The target is a DUF3168 domain-containing protein from Candidatus Bathyarchaeota archaeon.

Target sequence: MTEDPKRTLMTLLSDNWDESGVGFTPKFSTDWYDEKEEMPQVVVSHIITEQRPLGFMADPTTASRKRRGVYAVDVWSKGNQERRWKMVEEVSRILKAKCDAPGGSIEFLLVTSWRDLDQFDVSPKIYRSRAHVEVIYYA

Starting nanobody, numbered sequentially along the chain: EVQLVESGGGLVQPGRSLTLSCAASGSISDDYQAGWYRQAPGKQRELVAAIANQGAYYADSVKGRFTISRDNAKNSIYLQMNSLRPEDTALYYCARFEFGLYPKEYWGQGTQVTVSS

Backbone model:
């Protein structure tokens, strides 16, 4: 069974995390933010996958199971904006450094955007940022 | 702040070559990733080529025919397109992704490439 790109991305981040530079190691997971966890968290999830359009296949009989998908990497910090920014920087550093050799079934990845999804109407305040990551992989 | 301007598109016959250019102006960072995307009418935008950390990424449909390159002195990115096919007809965009505390993405307006007899 081909490894799920979510797991590959999560492992890529956890294996390359520079705790001494960042100052902490977050909890890494897929799909679900743990609202009970007080430590910072990095959550990888899937947004959408498309198959390659037929017009771009050179030979249908050798059809690749190559996929283009968009994945999210969310960084979550309760009550601490500095930790949120350190996670954004570290996630970006790792994905840039490993973009052409990320592992598993992933051939290439590219961070295409970051956005803040902070929740200030809760206590403690939740500092959240989301990366959209384009992933080229074999299914 | 950063503006991307593509050029070099046009109408060409199959088998011919074109070079696309993407010039960046404004505030410039050296810490970025860049690539070329294309979009044909009625289709989703696809990544064609990208500057990778140790080389370049190419979509399978263009490997061996297209070459991406970078000239940092001119703040420009190029796409050399050889052996053009009708299937390469599309609006070609360059994109630049800057990383750091305040990540930014920039897109050009696009340049049309039409490959037809």
């Amino acid at each position: 069974m081909t490894e799920d790109p979510k797991r590959t991305l999560m492992t890529l981040l956890s294996d390359n995390w520079d705790e001494s530079g960042v100052g902490f190691t977050p909890k890494f997971s897929t799909d679900w933010y743990d609202e009970k966890e007080e430590m910072p968290q990095v959550v990888v999830s899937h947004i959408i996958t498309e198959q390659r359009p037929l017009g771009f296949m050179a030979d249908p009989t050798t059809a690749s199971r190559k996929r283009r998908g968009v994945y999210a990497v969310d960084v979550w910090s309760k009550g601490n904006q500095e930790r949120r920014w350190k996670m954004v920087e570290e996630v970006s550093r790792i994905l840039k450094a490993k973009c052409d050799a990320p592992g598993g079934s992933i051939e290439f990845l590219l961070v295409t955007s970051w956005r803040d999804l902070d929740q200030f109407d809760v206590s403690p305040k939740i500092y959240r940022s989301r990366a959209h990551v384009e992933v080229i992989y074999y299914a | 702040e950063v503006q991307l301007v593509e050029s070099g598109g046009g109408l060409v016959q199959p088998g011919r070559s074109l070079t696309l250019s993407c010039a960046a102006s404004g505030s410039i960072s050296d810490d970025y990733q860049a690539g070329w995307y294309r979009q044909a009418p009625g289709k989703q935008r696809e990544l064609v080529a990208a500057i990778a950390n140790q080389g370049a990424y190419y979509a399978d449909s263009v490997k061996g025919r297209f070459t991406i390159s970078r000239d940092n002195a001119k703040n420009s990115i190029y796409l050399q397109m050889n052996s053009l096919r009708p299937e390469d007809t599309a609006l070609y965009y360059c994109a630049r992704f800057e990383f750091g505390l305040y990540p930014k993405e920039y897109w050009g307006q696009g340049t049309q490439v039409t490959v037809s007899s």

Every structure and outcome described here is a model's prediction, and none comes from an experiment.

Trial 1 makes the swaps D31Y and F97H in the starting design, our first parent. The model predicts impaired binding. In the parent, Asp31 of CDR1 forms a salt bridge with target Lys96, and Phe97 of CDR3 rests against target Leu110 and Thr112. Tyrosine removes the negative charge, while histidine brings a smaller, more polar ring to a largely nonpolar patch. Either could account for the loss, but the variant cannot be placed reliably on the target, so its contacts are unknown. The parent stays.

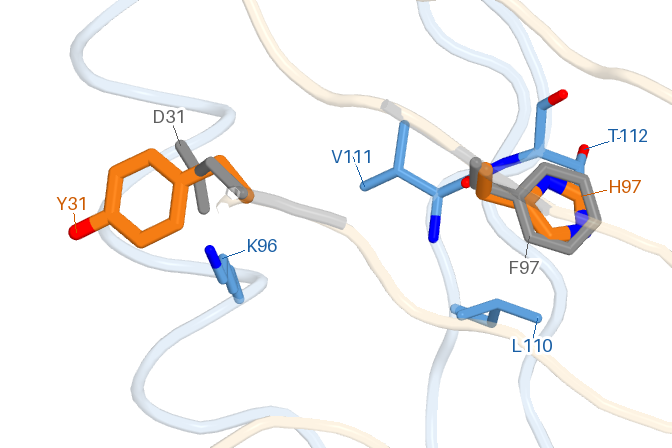
F97H and D31Y, laid onto the parent's pose near target Lys96, Leu110 and Thr112, with old side chains gray, new ones orange and target residues blue. Dashes in these pictures mark polar contacts in a single prediction; the discussion ignores those that don't recur across predictions.

Trial 2 combines A50I, P103V and E105S, which may make the binder more potent at binding than its parent, according to the prediction. In CDR3, Pro103 touches target Trp114, whereas valine also reaches Val111 and Thr112 on the same strand. Binder position 50 keeps its contact with target Phe108, and position 105 stays peripheral. The pose shifts: binder Tyr102 now meets target Val88 and Trp114 and hydrogen bonds to Asp116, while binder Ala52 and Phe99 lose contacts. A better seated CDR3 is a plausible explanation, though no swap is isolated. This variant becomes the parent.

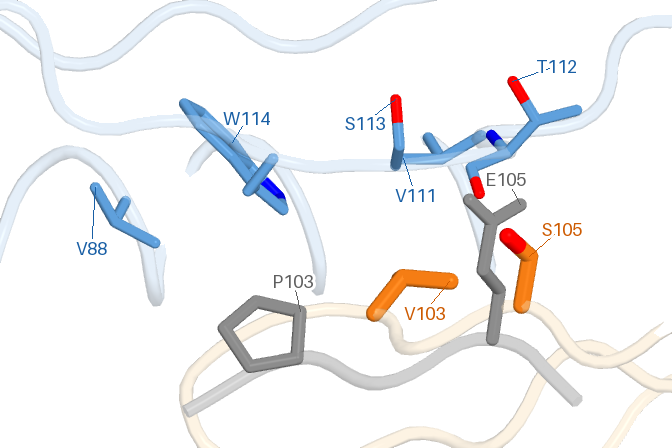
P103V and E105S beside target Val88, Val111, Thr112, Ser113 and Trp114.

Trial 3 pairs Q33A with Y102F, and the computed binding is far weaker. The parent's Gln33 lies against target Leu110, and its Tyr102 sits against target Val88 and Trp114 while hydrogen bonding to Asp116 and Ser129. Phenylalanine keeps the ring but lacks the hydroxyl, and alanine has little reach. Lost hydrogen bonds and lost packing may both matter, although no dependable pose emerges to confirm it. Neither swap is kept.

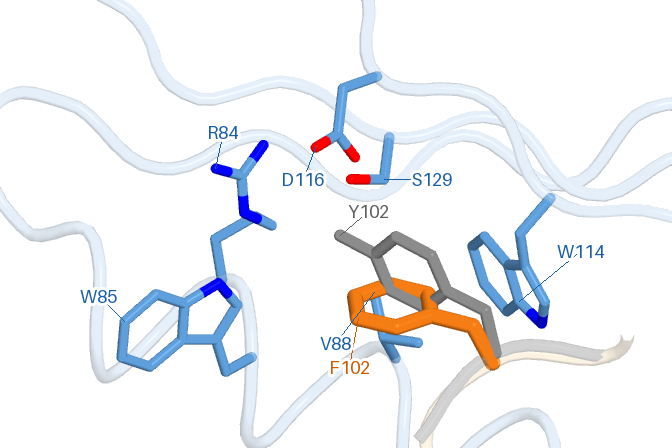
Y102F, overlaid on the parent's pose, among target Trp85, Val88, Trp114, Asp116 and Ser129.

In trial 4, the variant with F99W, L101K and V103N is predicted to be a better binder than the parent. All three swaps lie in CDR3. Where Phe99 leans on target Lys96, tryptophan lies along the target strand from Val111 to Trp114 and hydrogen bonds to the Val111 backbone. Binder Lys101 only grazes target Glu89, giving up leucine's packing there and on Trp85, and binder Asn103 retains just target Trp114. As the pose shifts, binder Tyr57 gains a hydrogen bond to target Glu107, which loses its salt bridge to binder Lys63. The broad indole, with its NH donor, may outweigh the losses, but the credit belongs to the set. All three carry forward in the new parent.

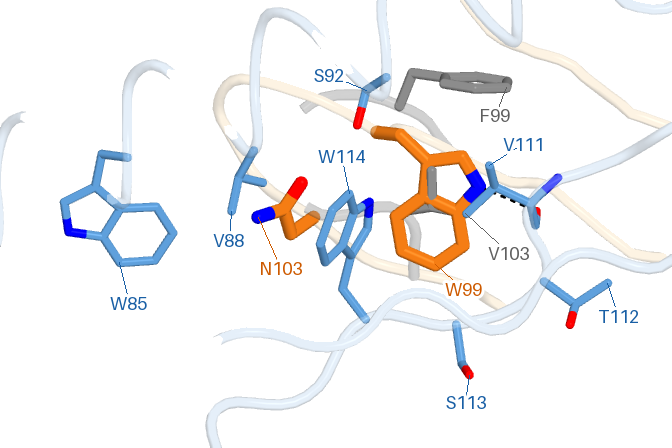
F99W and V103N with target Trp85, Ser92 and the strand from Val111 to Trp114.

Trial 5 introduces Y57F, G100E and S105T, and the model returns severely impaired binding. Tyr57 in CDR2 contacts target Phe108 and hydrogen bonds to Glu107, a bond that a phenylalanine side chain cannot make. Binder Gly100 lies near target Glu89, so glutamate could bring repulsion as well as restrict the loop. Binder Ser105 has only a marginal contact to lose. With the variant's placement uncertain, these remain inferences, and the parent is retained.

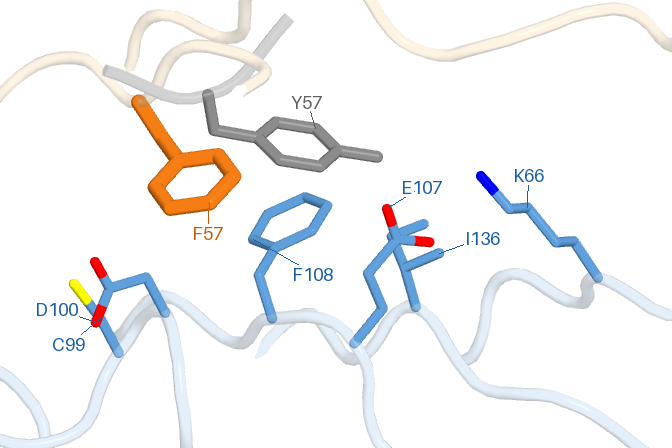
Y57F near target Lys66, Glu107, Phe108 and Ile136.

Trial 6 tests I50T and N53S, which are expected to leave the binder far less potent at binding. In CDR2, Ile50 covers target Phe108 and Leu110, while Asn53 merely brushes target Lys96. Threonine would put a hydroxyl against that hydrophobic pair, which seems the likelier cost, but the swaps come together and yield no trustworthy pose. Both are dropped.

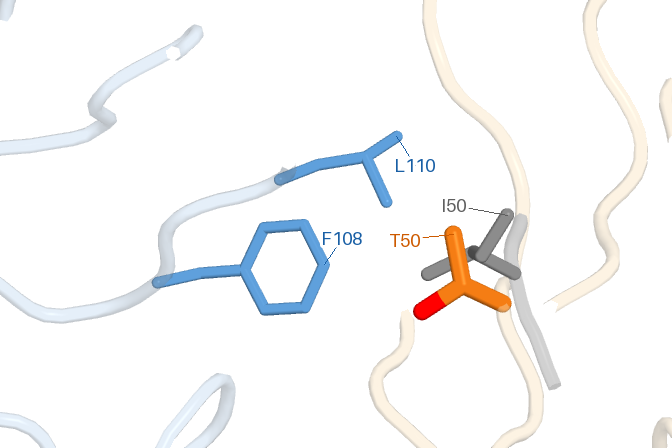
I50T facing target Phe108 and Leu110.

For trial 7, with Q33I and Q54R, the calculation gives much weaker binding. Binder Gln33 spans target Lys96 and Leu110, and binder Gln54 hydrogen bonds to the backbone of target Ala97. Isoleucine branches close to the main chain and has no polar tip, while arginine adds positive charge near target Lys96. Either might fit poorly, and the model cannot settle on a complex. The parent stands.

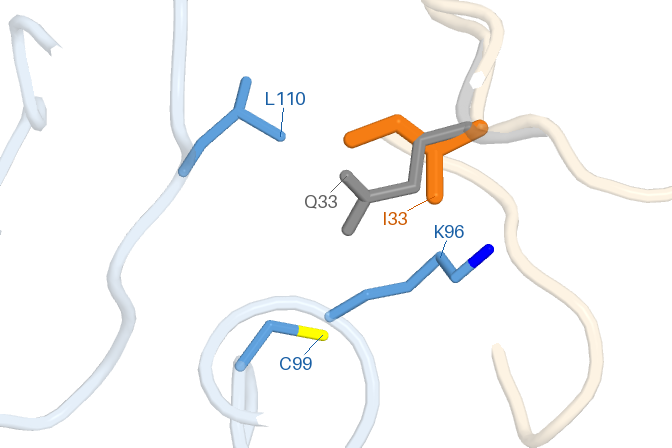
Q33I, superposed on the parent's pose, with target Lys96, Cys99 and Leu110.

In trial 8, the variant carrying Q33I, Q54R and W99F is modelled as a far worse binder than the parent. Beyond the previous pair of swaps, it shrinks the binder's ring at 99 and removes the NH that can donate to the backbone of target Val111. Again there is no reliable pose. Since the pair already fares badly, we learn little about W99F itself, and nothing is carried forward.

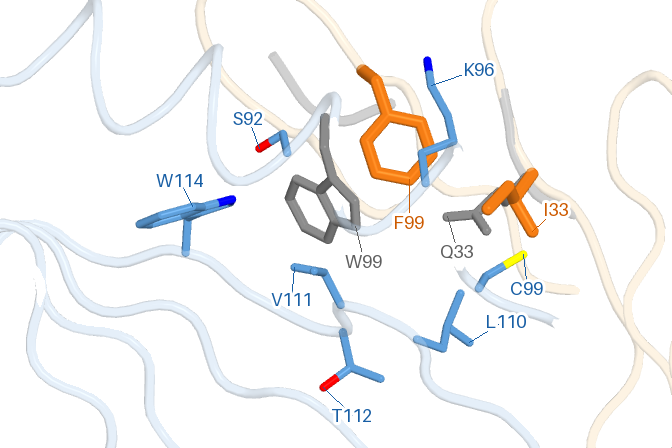
W99F and Q33I, laid onto the parent's pose, near target Lys96, Leu110, Val111 and Trp114.

Trial 9 makes Y57R and W99Y, and the model's output is greatly impaired binding. Arginine at binder position 57 might seem a natural partner for target Glu107, but it sacrifices the ring that lies against target Phe108. Tyrosine at binder position 99 remains aromatic, yet is smaller than tryptophan and holds its donor elsewhere. Weakening both aromatic contacts could explain the result, though the new contacts cannot be resolved. The parent is unchanged.

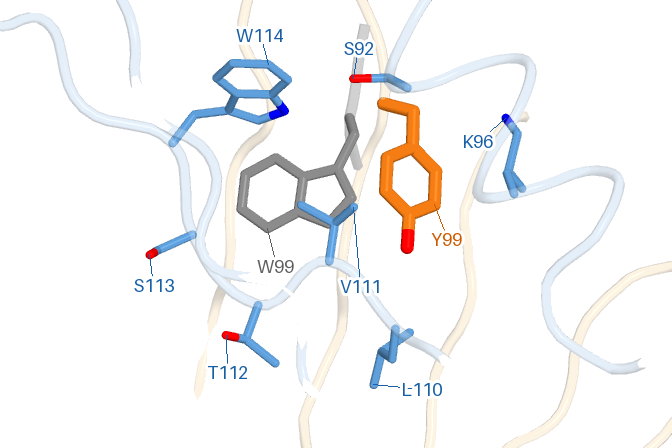
W99Y, overlaid on the parent's pose, beside target Lys96 and the strand from Leu110 to Trp114.

Trial 10 joins Q54R, W99F and N103V, which are predicted to make the binder less potent at binding. Here a pose is obtained, though it shifts. Binder Arg54 loses the hydrogen bond to target Ala97 and only skims Asp100. Binder Phe99 leaves the strand for target Lys96, forfeiting the backbone bond. In return, binder Val103 adds target Val111, and binder Lys101 and Tyr102 pick up packing on target Trp85, Val88 and Trp114. Those gains apparently fall short of the losses, so the parent stays. The milder drop than in trial 8 casts suspicion on Q33I, although N103V also differs between the two.

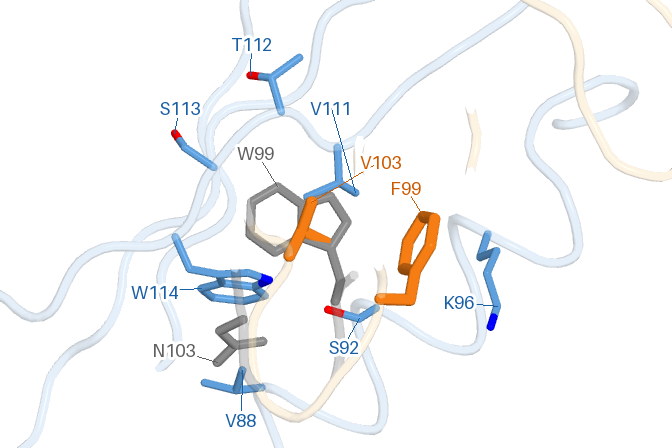
W99F and N103V with target Val88, Lys96, Val111 and Trp114.

Trial 11 brings in G55K, W99T and G100Y, for which computed binding is far weaker. Threonine is probably too small to replace binder Trp99 along the target strand. The binder's Gly55 and Gly100 make only glancing contact, the former with target Asp100 and the latter with target Glu89 and Ser92, but glycines can matter by permitting tight turns and leaving room. No credible pose distinguishes these possibilities, and the swaps are discarded.

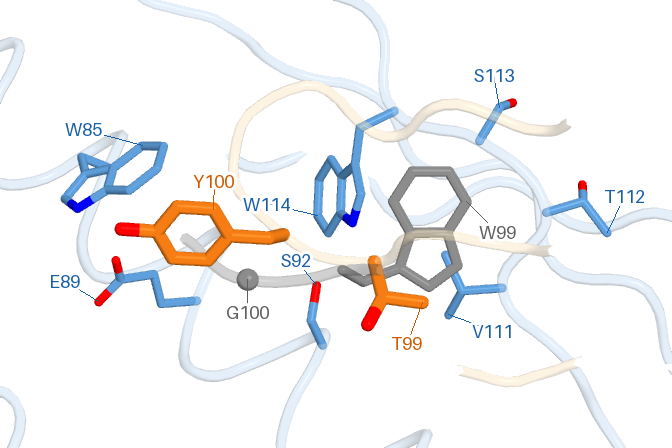
W99T and G100Y near target Trp85, Glu89, Ser92, Val111 and Trp114.

In trial 12, the I50P, Y57F and S105I variant is predicted to be a much poorer binder than the parent. Proline lacks a backbone NH and could distort the binder strand that presents position 50 to target Phe108 and Leu110. Y57F again removes the hydroxyl facing target Glu107, and S105I adds bulk near target Thr112. The complex is too uncertain to apportion blame, and we keep the parent.

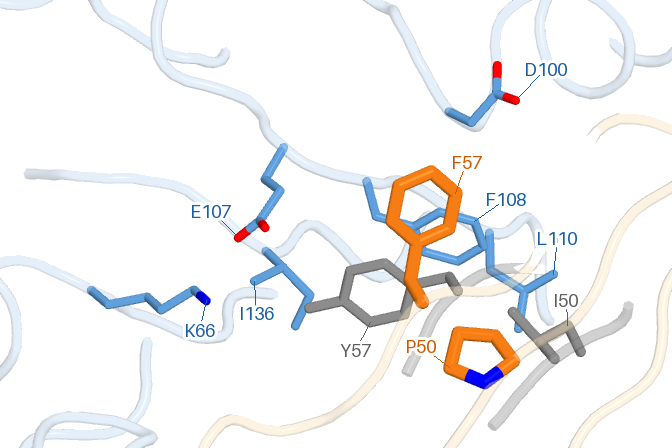
Y57F and I50P beside target Glu107, Phe108, Leu110 and Ile136.

Trial 13 applies D31L, Q33R and N103S, and the model indicates sharply impaired binding. Target Lys96 loses its salt bridge to binder Asp31 and would face an arginine where binder Gln33 sat, so attraction may turn into repulsion. Serine at binder position 103 also offers less surface to target Trp114. This reasoning rests on the parent's contacts, as the variant has no well-defined pose. It is set aside.

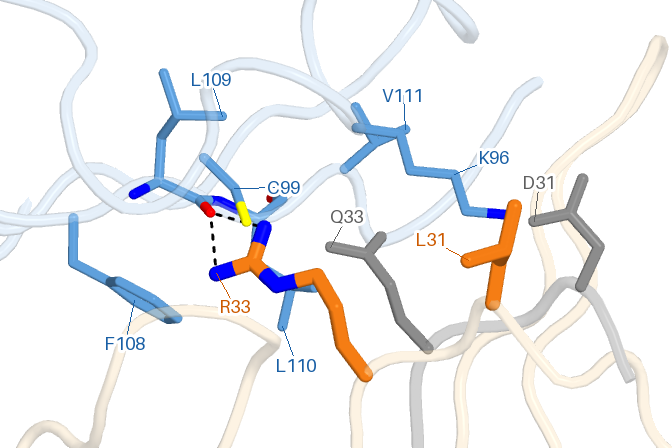
Q33R and D31L around target Lys96, Leu109, Leu110 and Val111.

Trial 14 uses I50E, F97A and N103G, which are expected to make the binder far less potent at binding. Glutamate would bring a charge against target Phe108 and Leu110, alanine removes the ring over target Leu110 and Thr112, and glycine leaves no side chain for target Trp114. Each plausibly erodes the cover of these strands, and the model finds no convincing placement. The parent remains.

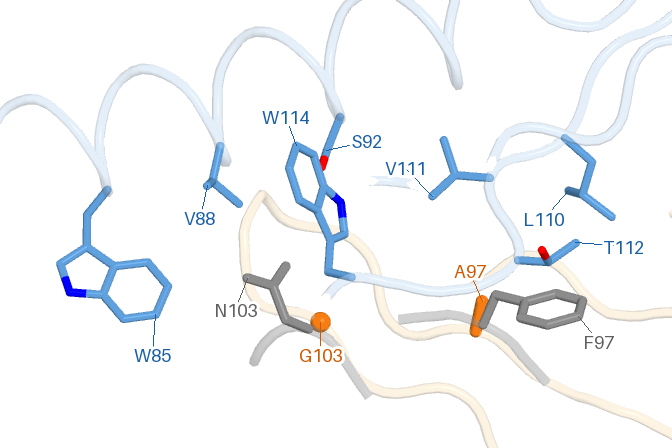
F97A and N103G, superposed on the parent's pose, with target Leu110, Thr112 and Trp114.

For trial 15, with F97I, W99H and N103I, the computation gives much weaker binding. In the parent, these CDR3 positions together cover the target from Leu110 to Trp114. Isoleucine lacks the flat face of phenylalanine, and histidine keeps a ring NH but much less surface than tryptophan. Any benefit from a nonpolar residue at binder position 103 seems insufficient, though no firm pose is available to check. None of the swaps is kept.

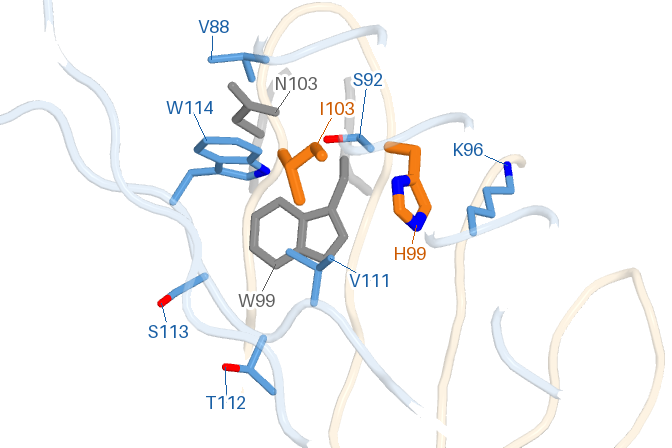
W99H and N103I near target Ser92, Lys96, Val111 and Trp114.

In trial 16, the variant with I50A and N103V is predicted to be a better binder than the parent. Binder Ala50 still touches target Phe108 and Leu110 despite its size. Binder Val103 extends along target Val111 to Trp114, where asparagine meets only the tryptophan. The pose shifts, and binder Gln33 trades its contact with target Lys96 for hydrogen bonds to the backbone of Leu109 and Val111. Target Glu107 loses its bond to binder Tyr57, but also escapes the nearby like charge of binder Asp60. A closer fit to the strand probably explains the gain, and both swaps are kept.

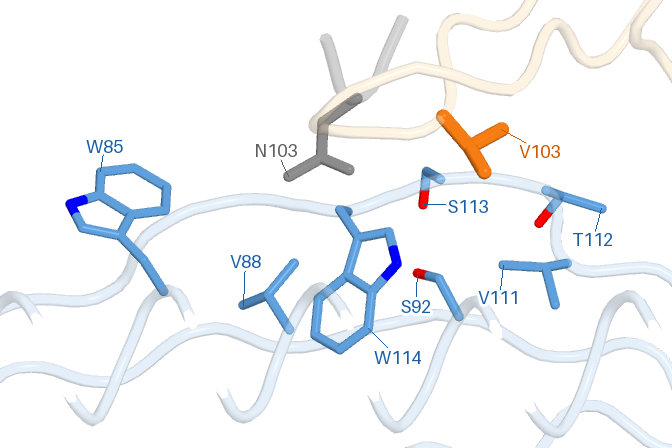
N103V beside target Val88 and the strand from Val111 to Trp114.

The trial 16 variant is the best overall, with far better predicted binding than the start, although confidence in its interface is only moderate. Its net changes are F99W, L101K, P103V and E105S.

Final sequence: EVQLVESGGGLVQPGRSLTLSCAASGSISDDYQAGWYRQAPGKQRELVAAIANQGAYYADSVKGRFTISRDNAKNSIYLQMNSLRPEDTALYYCARFEWGKYVKSYWGQGTQVTVSS

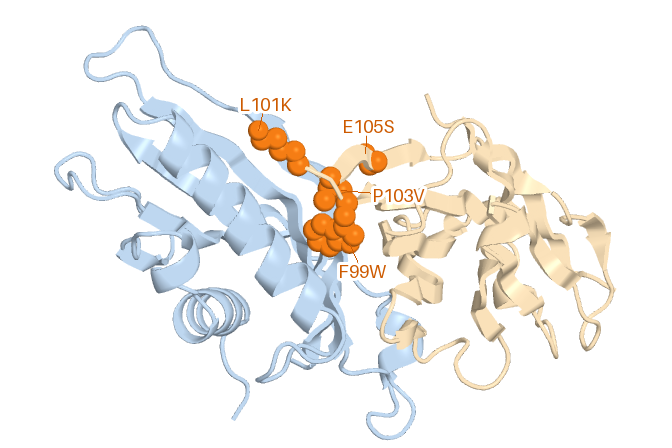
The whole final complex, with the target pale blue, the binder pale orange and side chains that differ from the start as orange spheres.

The predictions favor a binder that covers the target strand from Phe108 to Trp114 with nonpolar side chains. On the binder, that means Phe97 over target Leu110 and Thr112, valine at 103 against target Trp114, Tyr57 on target Phe108, and framework Leu47 on target Leu110. Alanine is enough at binder position 50, where isoleucine also appears in improved designs. Tryptophan is favored at 99, though its contacts depend on the pose: it ends up against target Ser92, Lys96 and Val111, without its earlier hydrogen bond.

Around this core, the predictions favor matched polar partners. Binder Asp31 and Asp60 pair with target Lys96 and Lys66, binder Gln33 and Gln54 bond to the target backbone, and binder Tyr102 and Tyr37 bond to target Asp116 and Glu134. They argue against shrinking the aromatics, stripping tyrosine hydroxyls, placing polar residues or proline at 50, adding positive charge near target Lys96, and enlarging the binder's glycines at 55 and 100. Because every trial changes several residues, each of these preferences is an inference from combinations.